# Shaping a minibinder for a nucleoside triphosphate hydrolase

How do you grip a surface that is oily in the middle and charged at the edges? This site on a nucleoside triphosphate hydrolase offers leucine, valine and phenylalanine side chains, with arginine, lysine and aspartate nearby. A partner has to cover the former without stranding the latter away from water.

Every structure and outcome here is a model's prediction, not a laboratory measurement.

The target: MKNVIILNGAPGIGKDTIAEIISRKWEYKNLSFKQPMFAIARAVLGSADFARFTARYHDRKHKEVKCDFLGDRSPREFMIHISENFVKPTLGKNQFGKLLCDSALTSPFNCIVSDGGFDEEVEHVAAHEALNVFVVRLHRDSMTFEGDSRKHIRRPDLICDTYHELDFDMTTGEPEDDAQKILDMVSDVALKL

The starting binder, with 63 residues and two helices: MLTKEEFKEIFEKLSKFADEYIENLKGLSPKTREFELKIAIGFFVAMLKWMRKQYEKSMKKIS

Predicted starting complex, target first:
């Protein structure tokens, strides 16, 4: 039985740092709901412009700045264009969740995901009994989802022996400790089963 | 992994989408049209590579 931990928190809360620590120290495979969109972006842009795009997409100062190499779109606008005008009309709204589920099932490792943000994303992973899924909603008093399309995932209708939703309060300046505590929390639930 | 039915459905949706997308390009300036076509080609290439990878997974599981 493989564990899938989906970190679900506001932009800037530290979820990528937690995922990196867990991946490195406990050999979790780092997966992403958005990986297919990045693959499309690479195919369109080529490797050099994709590197430029990726750097700007992950930088708050540049993510909203229009670029000529993106067809006069910001990095955010470019990803929205791919998602809304290509992926959704052809693959549907929850296909990224299906792709992530397939990746988790074929991985020899437990999986950590840092980009959870939509209720639809968990439908496929929650339906598959071969995966122990833990959505960990991250909290910090100063952090909200304002201005972001994502939210805390809430699917109480899906909760079962293999799908759980947990809440964790982040500690300022203690990412190694938080990563350990998150794993301890997940492990305690997994052992109870 | 994709079933045979899912492959067929995705291919049909991609074909219909391609026809509609090309038609929508007619209203754009030449520069904009060229860029939007590049995006569409990149998307289809990415989709073909993904579908091939799903097929190869199926063949390895069988063999």

A script chooses the mutations and applies them to the incumbent, the best design so far. Mutated positions always belong to the binder.

## Trial 1: p.Met1Lys + p.Glu36Tyr

The binder's Met1 makes a backbone hydrogen bond to target Asp102. Its Glu36, on helix 2, forms a salt bridge with target Arg73 and a hydrogen bond with His81.

The modelled interaction gets much weaker, and no reliable pose emerges. Lysine retains the backbone, whereas tyrosine removes the charge facing Arg73, making position 36 the likelier culprit.

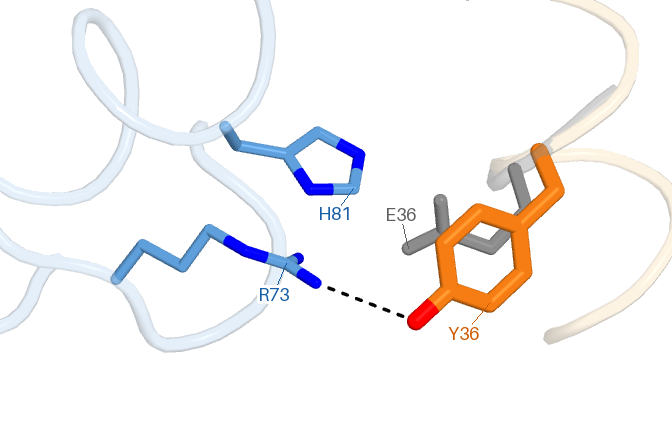
p.Glu36Tyr beside target Arg73 and His81, with the old side chain gray, the new one orange and target residues blue. Throughout, dashed lines are the polar contacts of just the one model drawn; the text counts only contacts that most of the models share.

## Trial 2: p.Glu6Trp + p.Phe17Ala + p.Glu36Gln

On helix 1, Glu6 pairs with target Lys98, and Phe17 rests against target Asn85, Phe86 and Thr90. Glu36 holds Arg73 and His81.

This variant is a far poorer predicted binder, with no dependable placement. Losing both salt bridges and an aromatic ring offers several explanations at once.

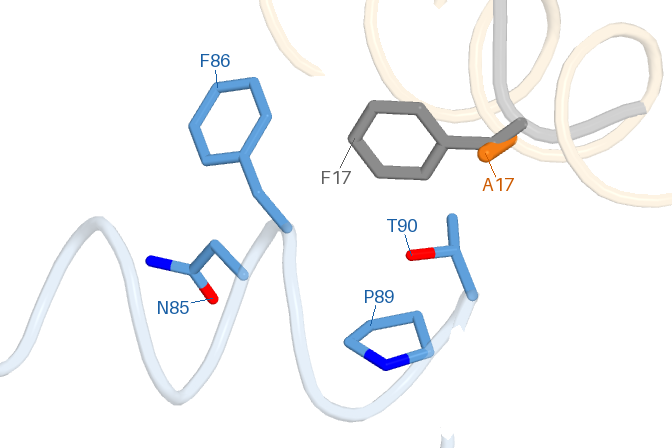
p.Phe17Ala laid onto the incumbent's pose, near target Asn85, Phe86, Pro89 and Thr90.

## Trial 3: p.Met1Asn + p.Glu36Leu + p.Ala40Gly

Met1 bonds to target Asp102, Glu36 engages Arg73 and His81, and the binder's Ala40 touches target Phe86.

By the model, the result is much less likely to bind, and its position is uncertain. Leucine cannot make glutamate's polar bonds, and glycine may loosen helix 2.

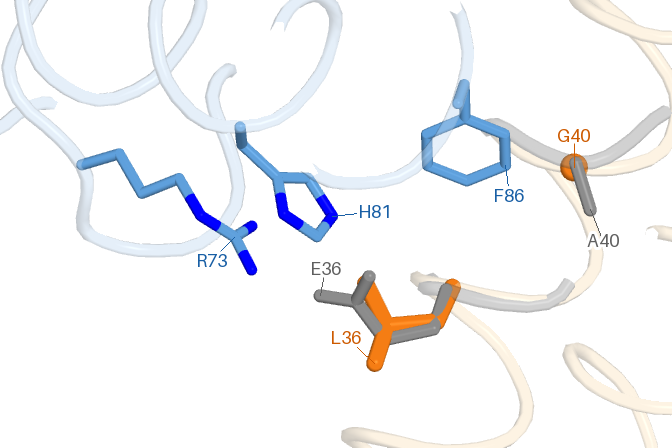
p.Glu36Leu + p.Ala40Gly laid onto the incumbent's pose, with target Arg73, His81 and Phe86.

## Trial 4: p.Glu6Asp + p.Leu14Ala

Both positions lie on helix 1, where Glu6 reaches target Lys98 and Leu14 meets target Thr90.

The pair is expected to reduce affinity, and the model cannot settle on a complex. Both side chains shrink, so aspartate may fall short of the lysine, or alanine may leave a gap.

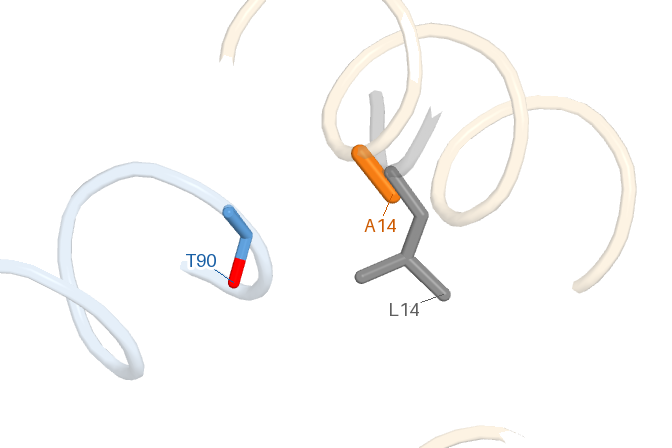
p.Leu14Ala next to target Thr90.

## Trial 5: p.Lys38Arg + p.Trp50His + p.Ile62Asn

Along helix 2, Lys38 grazes target Val44, Trp50 lies against target Leu99, and Ile62 has no lasting target contact.

The variant is expected to be a weaker binder. Without a trustworthy pose, contacts cannot tell us which mutation matters.

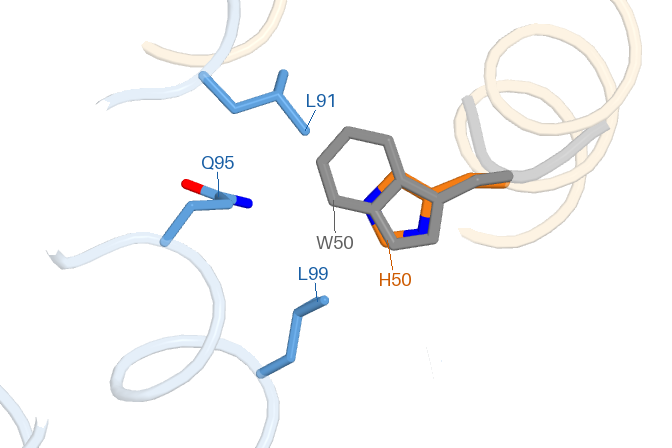
p.Trp50His near target Leu91, Gln95 and Leu99.

## Trial 6: p.Phe17Leu + p.Phe43Gln + p.Ala46Ser + p.Met47Phe

The binder's Phe43 sits among target Ile40, Phe86, Val87 and Thr90. Around it, Phe17 covers Asn85, Phe86 and Thr90, Ala46 touches Ile40, and Met47 meets Leu91.

Predicted affinity falls sharply, and the pose becomes unreliable. Glutamine and serine bring polar groups into an oily patch, probably at a cost, though the other two swaps could also spoil the fit.

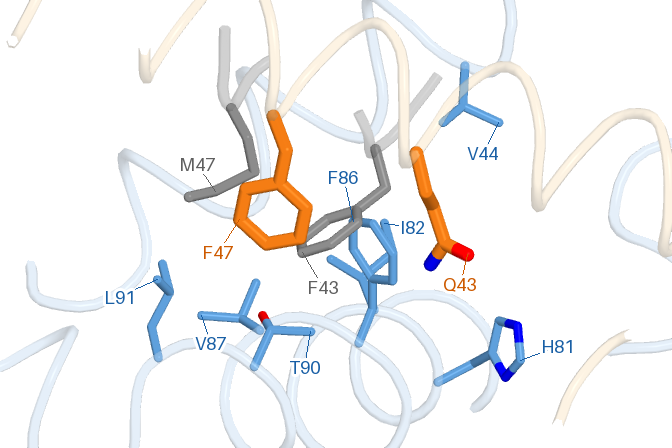
p.Phe43Gln and p.Met47Phe among target residues including Phe86, Val87, Thr90 and Leu91.

## Trial 7: p.Glu6Met + p.Glu36Asp + p.Trp50Phe

Glu6 pairs with target Lys98, Glu36 with Arg73 and His81, and Trp50 leans on Leu99.

This is a poorer predicted binder, lacking a convincing docked position. Aspartate keeps the charge at 36 but is shorter, so reach may matter too. The accompanying mutations leave that unproven.

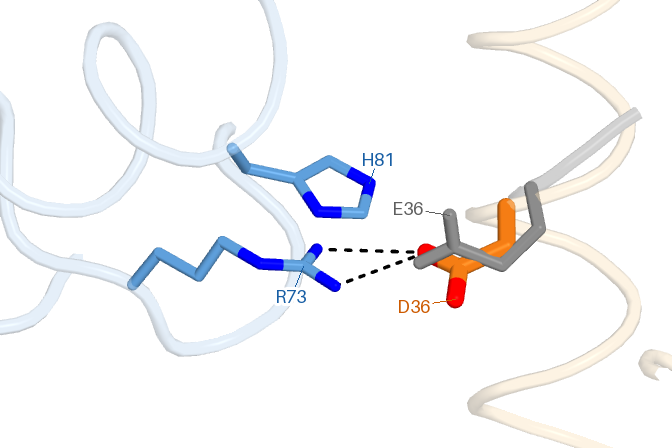
p.Glu36Asp facing target Arg73 and His81.

## Trial 8: p.Ile39Val

The binder's Ile39, on helix 2, contacts target Val44, Phe78 and Phe86.

The modelled interaction gets stronger, and this variant becomes the incumbent. Val39 keeps Val44 and Phe86 but releases Phe78, which the binder's Phe35 picks up while leaving target Phe69. As the only mutation, valine earns the credit: removing a methylene group plausibly lets the neighbouring ring settle more comfortably.

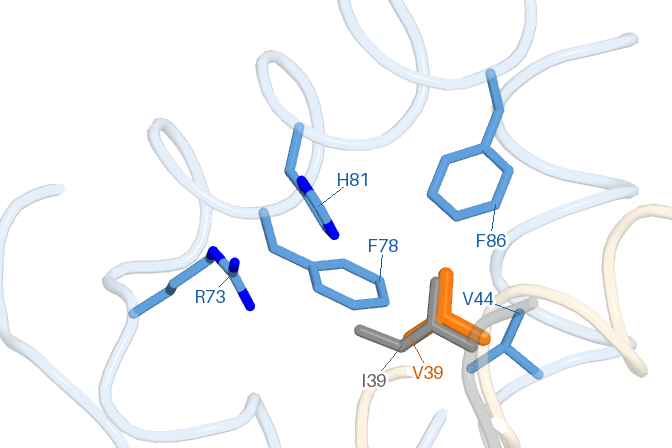
p.Ile39Val with nearby target residues including Val44, Phe78 and Phe86.

## Trial 9: p.Leu2Ile + p.Phe35Lys + p.Gly42Leu

Phe35 nestles against target Leu70, Gly71 and Phe78. Leu2 only brushes target Lys98, and Gly42 skims target Ala43 and Val44.

The trio is expected to reduce affinity greatly, and no credible pose remains. Lysine would put a positive charge into a nonpolar spot near Arg73, while leucine may not fit where glycine did.

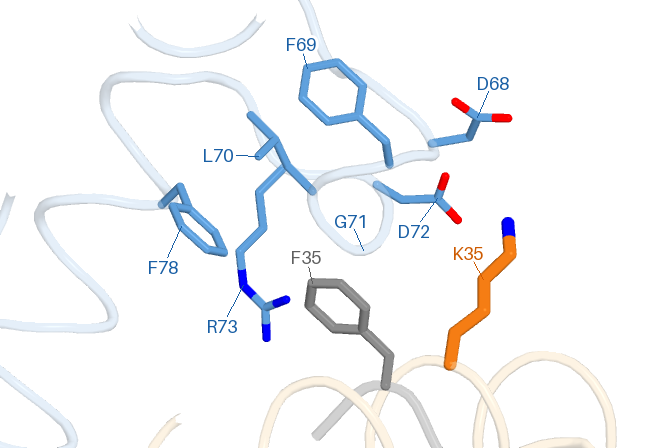
p.Phe35Lys beside the target stretch from Asp68 to Arg73, and Phe78.

## Trial 10: p.Glu6Leu + p.Lys38Met + p.Phe43Leu + p.Met47Glu

Glu6 pairs with target Lys98, and Lys38 lightly touches Val44 and Leu45. Phe43 occupies the patch around target Phe86, with Met47 against Leu91.

The model finds binding far less likely and cannot place the variant securely. A carboxylate beside Leu91 would be costly to bury, and leucine may underfill the space at 43.

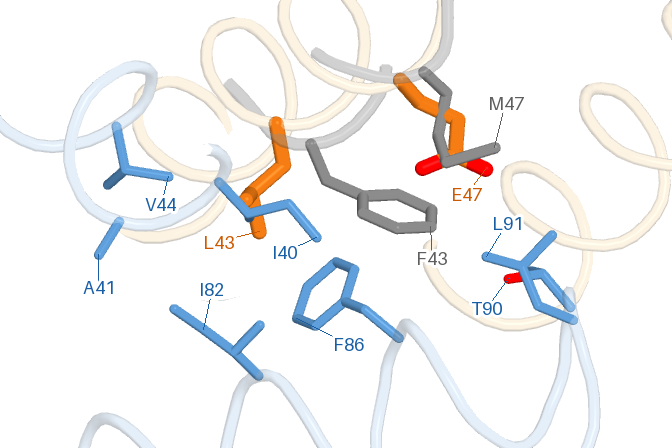
p.Phe43Leu and p.Met47Glu laid onto the incumbent's pose, near target Ile40, Phe86, Thr90 and Leu91.

## Trial 11: p.Ala40Leu + p.Met59Leu

The binder's Ala40 touches target Phe86, while Met59 has no consistent partner on the target.

This variant is expected to be a stronger binder, so both mutations carry forward. Leu40 still meets Phe86, and Leu59 stays clear of the target. Elsewhere, Phe17 gains target Pro89 and Lys13 loses Thr90. Fuller coverage of the Phe86 ring is a reasonable explanation, although Leu59 could contribute indirectly.

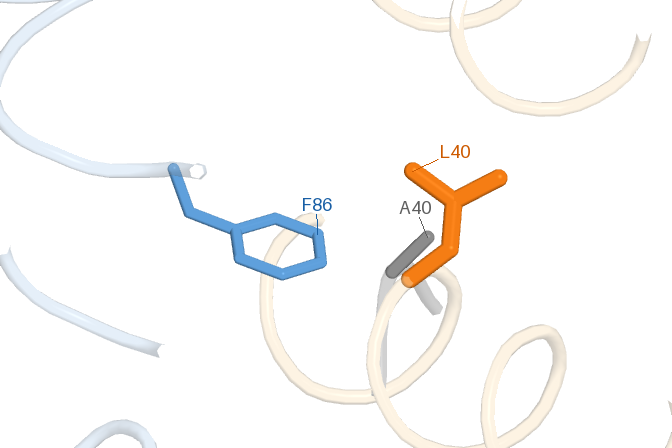
p.Ala40Leu against target Phe86.

## Trial 12: p.Lys8Asp + p.Ala46Val + p.Lys49Ser + p.Trp50His

Ala46 contacts target Ile40 and Trp50 contacts target Leu99. Neither lysine steadily engages the target.

The result is a far better predicted binder and takes over as incumbent. Val46 spans target Ala39 and Ile40. His50 keeps Leu99 and now touches and hydrogen-bonds to Asp102, while Asp8 and Ser49 remain off the interface. Phe35 adds target Val44, and Phe17 lets go of Asn85 and Pro89.

Valine offers more oily surface, and histidine seems suited to a border between nonpolar and acidic residues. Yet His50 also appeared in the weaker variant of trial 5, so any benefit may depend on its company.

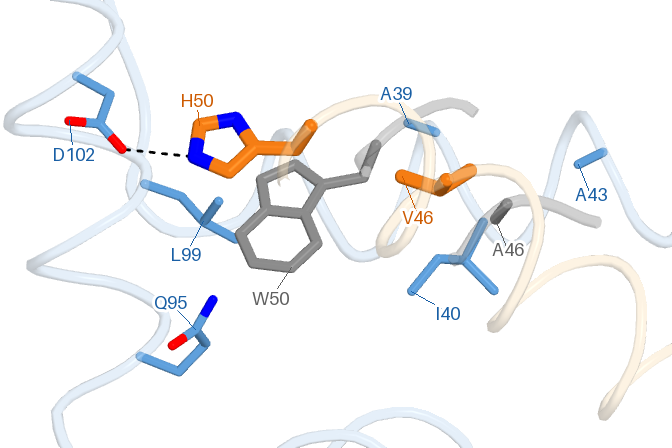
p.Ala46Val and p.Trp50His with target residues including Ala39, Ile40, Leu99 and Asp102.

## Trial 13: p.Leu2Met + p.Phe44Val + p.Met51Ala

Leu2 makes glancing contact with target Lys98. The binder's Phe44 and Met51 have no regular target contacts.

Together these mutations are expected to enhance affinity, and all join the incumbent. Met2 still only grazes Lys98, and the other two remain out of contact. Lys13 gains target Leu91 as Leu14 loses Thr90. The contacts do not explain the gain, though the binder's helices may have shifted.

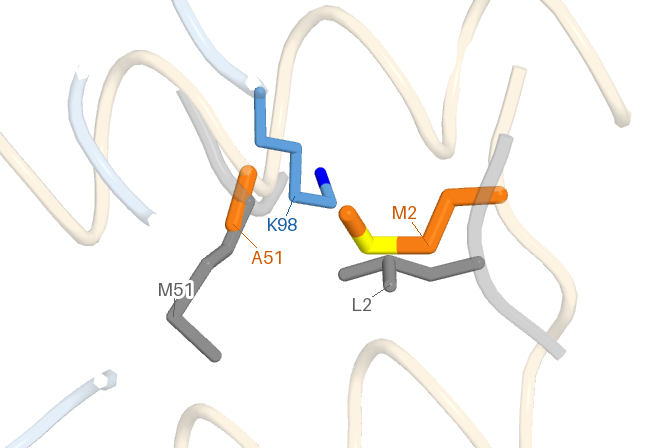
p.Leu2Met and p.Met51Ala, with target Lys98.

## Trial 14: p.Glu9Asp + p.Glu34Asp + p.Ile62Asn

None of these binder residues touches the target consistently.

Predicted binding is essentially unchanged, and the incumbent stays. The replacements also sit off the interface, which probably explains the tolerance. With His50 and Asn62 both accommodated here, suspicion for trial 5 shifts toward Arg38 or the earlier sequence background.

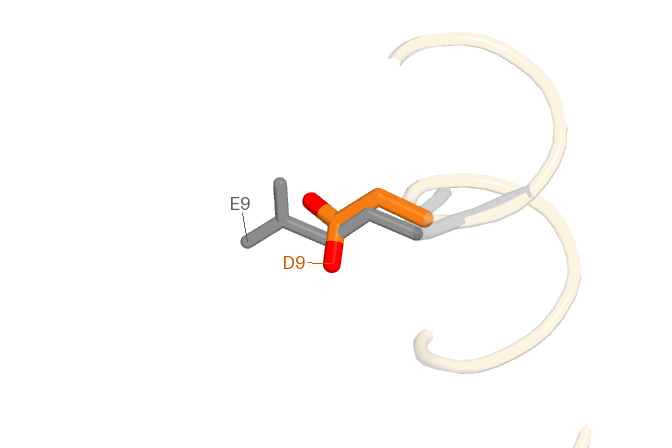
p.Glu9Asp, with no target residue close enough to draw.

## Trial 15: p.Glu36Lys + p.Leu40Ala + p.Phe43Leu

Glu36 holds target Arg73 and His81. Leu40 meets target Phe86, and Phe43 contacts Ile40, Phe86, Val87 and Thr90.

The modelled interaction weakens drastically, leaving no dependable pose. Lysine would probably repel Arg73, while both smaller side chains withdraw surface from Phe86. Earlier incumbents managed with Ala40, so the other two mutations look more suspect.

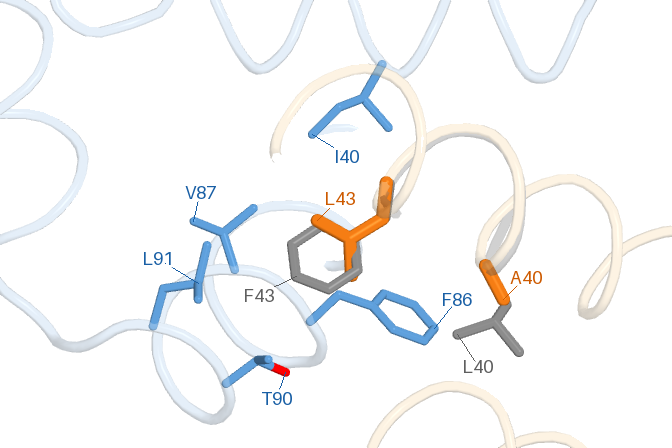
p.Phe43Leu and p.Leu40Ala near target Ile40, Phe86, Val87, Thr90 and Leu91.

## What this target wants

The best design is that of trial 13, which includes the mutations from trials 8, 11 and 12. It is a far better predicted binder than the start, with a confidently modelled interface.

Its sequence: MMTKEEFDEIFEKLSKFADEYIENLKGLSPKTREFELKVLIGFVVVMLSHARKQYEKSLKKIS

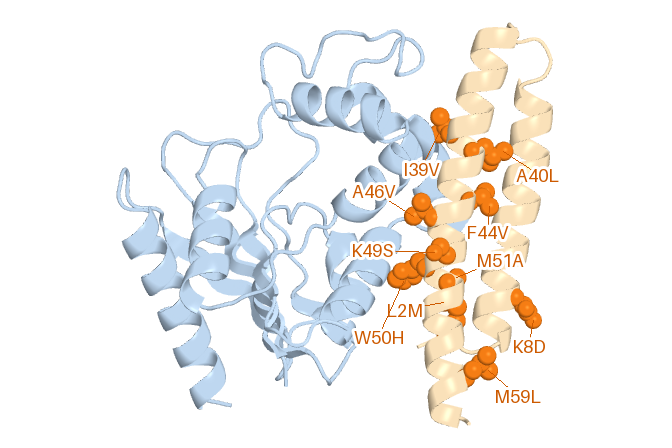
The final complex, with the target pale blue, the binder pale orange and side chains that differ from the start as orange spheres.

The predictions favor a closely fitted nonpolar face on helix 2. Binder Phe43 is its centre, with Val39, Leu40 and helix 1's Phe17 and Tyr21 also gathered around target Phe86. Phe35 covers the target's Leu70 loop and Phe78, Val46 meets Ala39 and Ile40, and Met47 lies against Leu91 and Leu99. Bigger is not always better: at 39, valine outperforms isoleucine in the model.

At the edges, the predictions favor matched polar groups. Glu36 pairs with target Arg73 and His81, His50 bonds to Asp102, Gln54 touches the same aspartate, and Lys57 hydrogen-bonds to Thr106.

They disfavor replacing Glu36, shrinking Phe17 or Phe43, and putting polar or charged side chains at 35, 43, 46 or 47. Each of those changes came bundled with others, so treat them as warnings rather than isolated effects.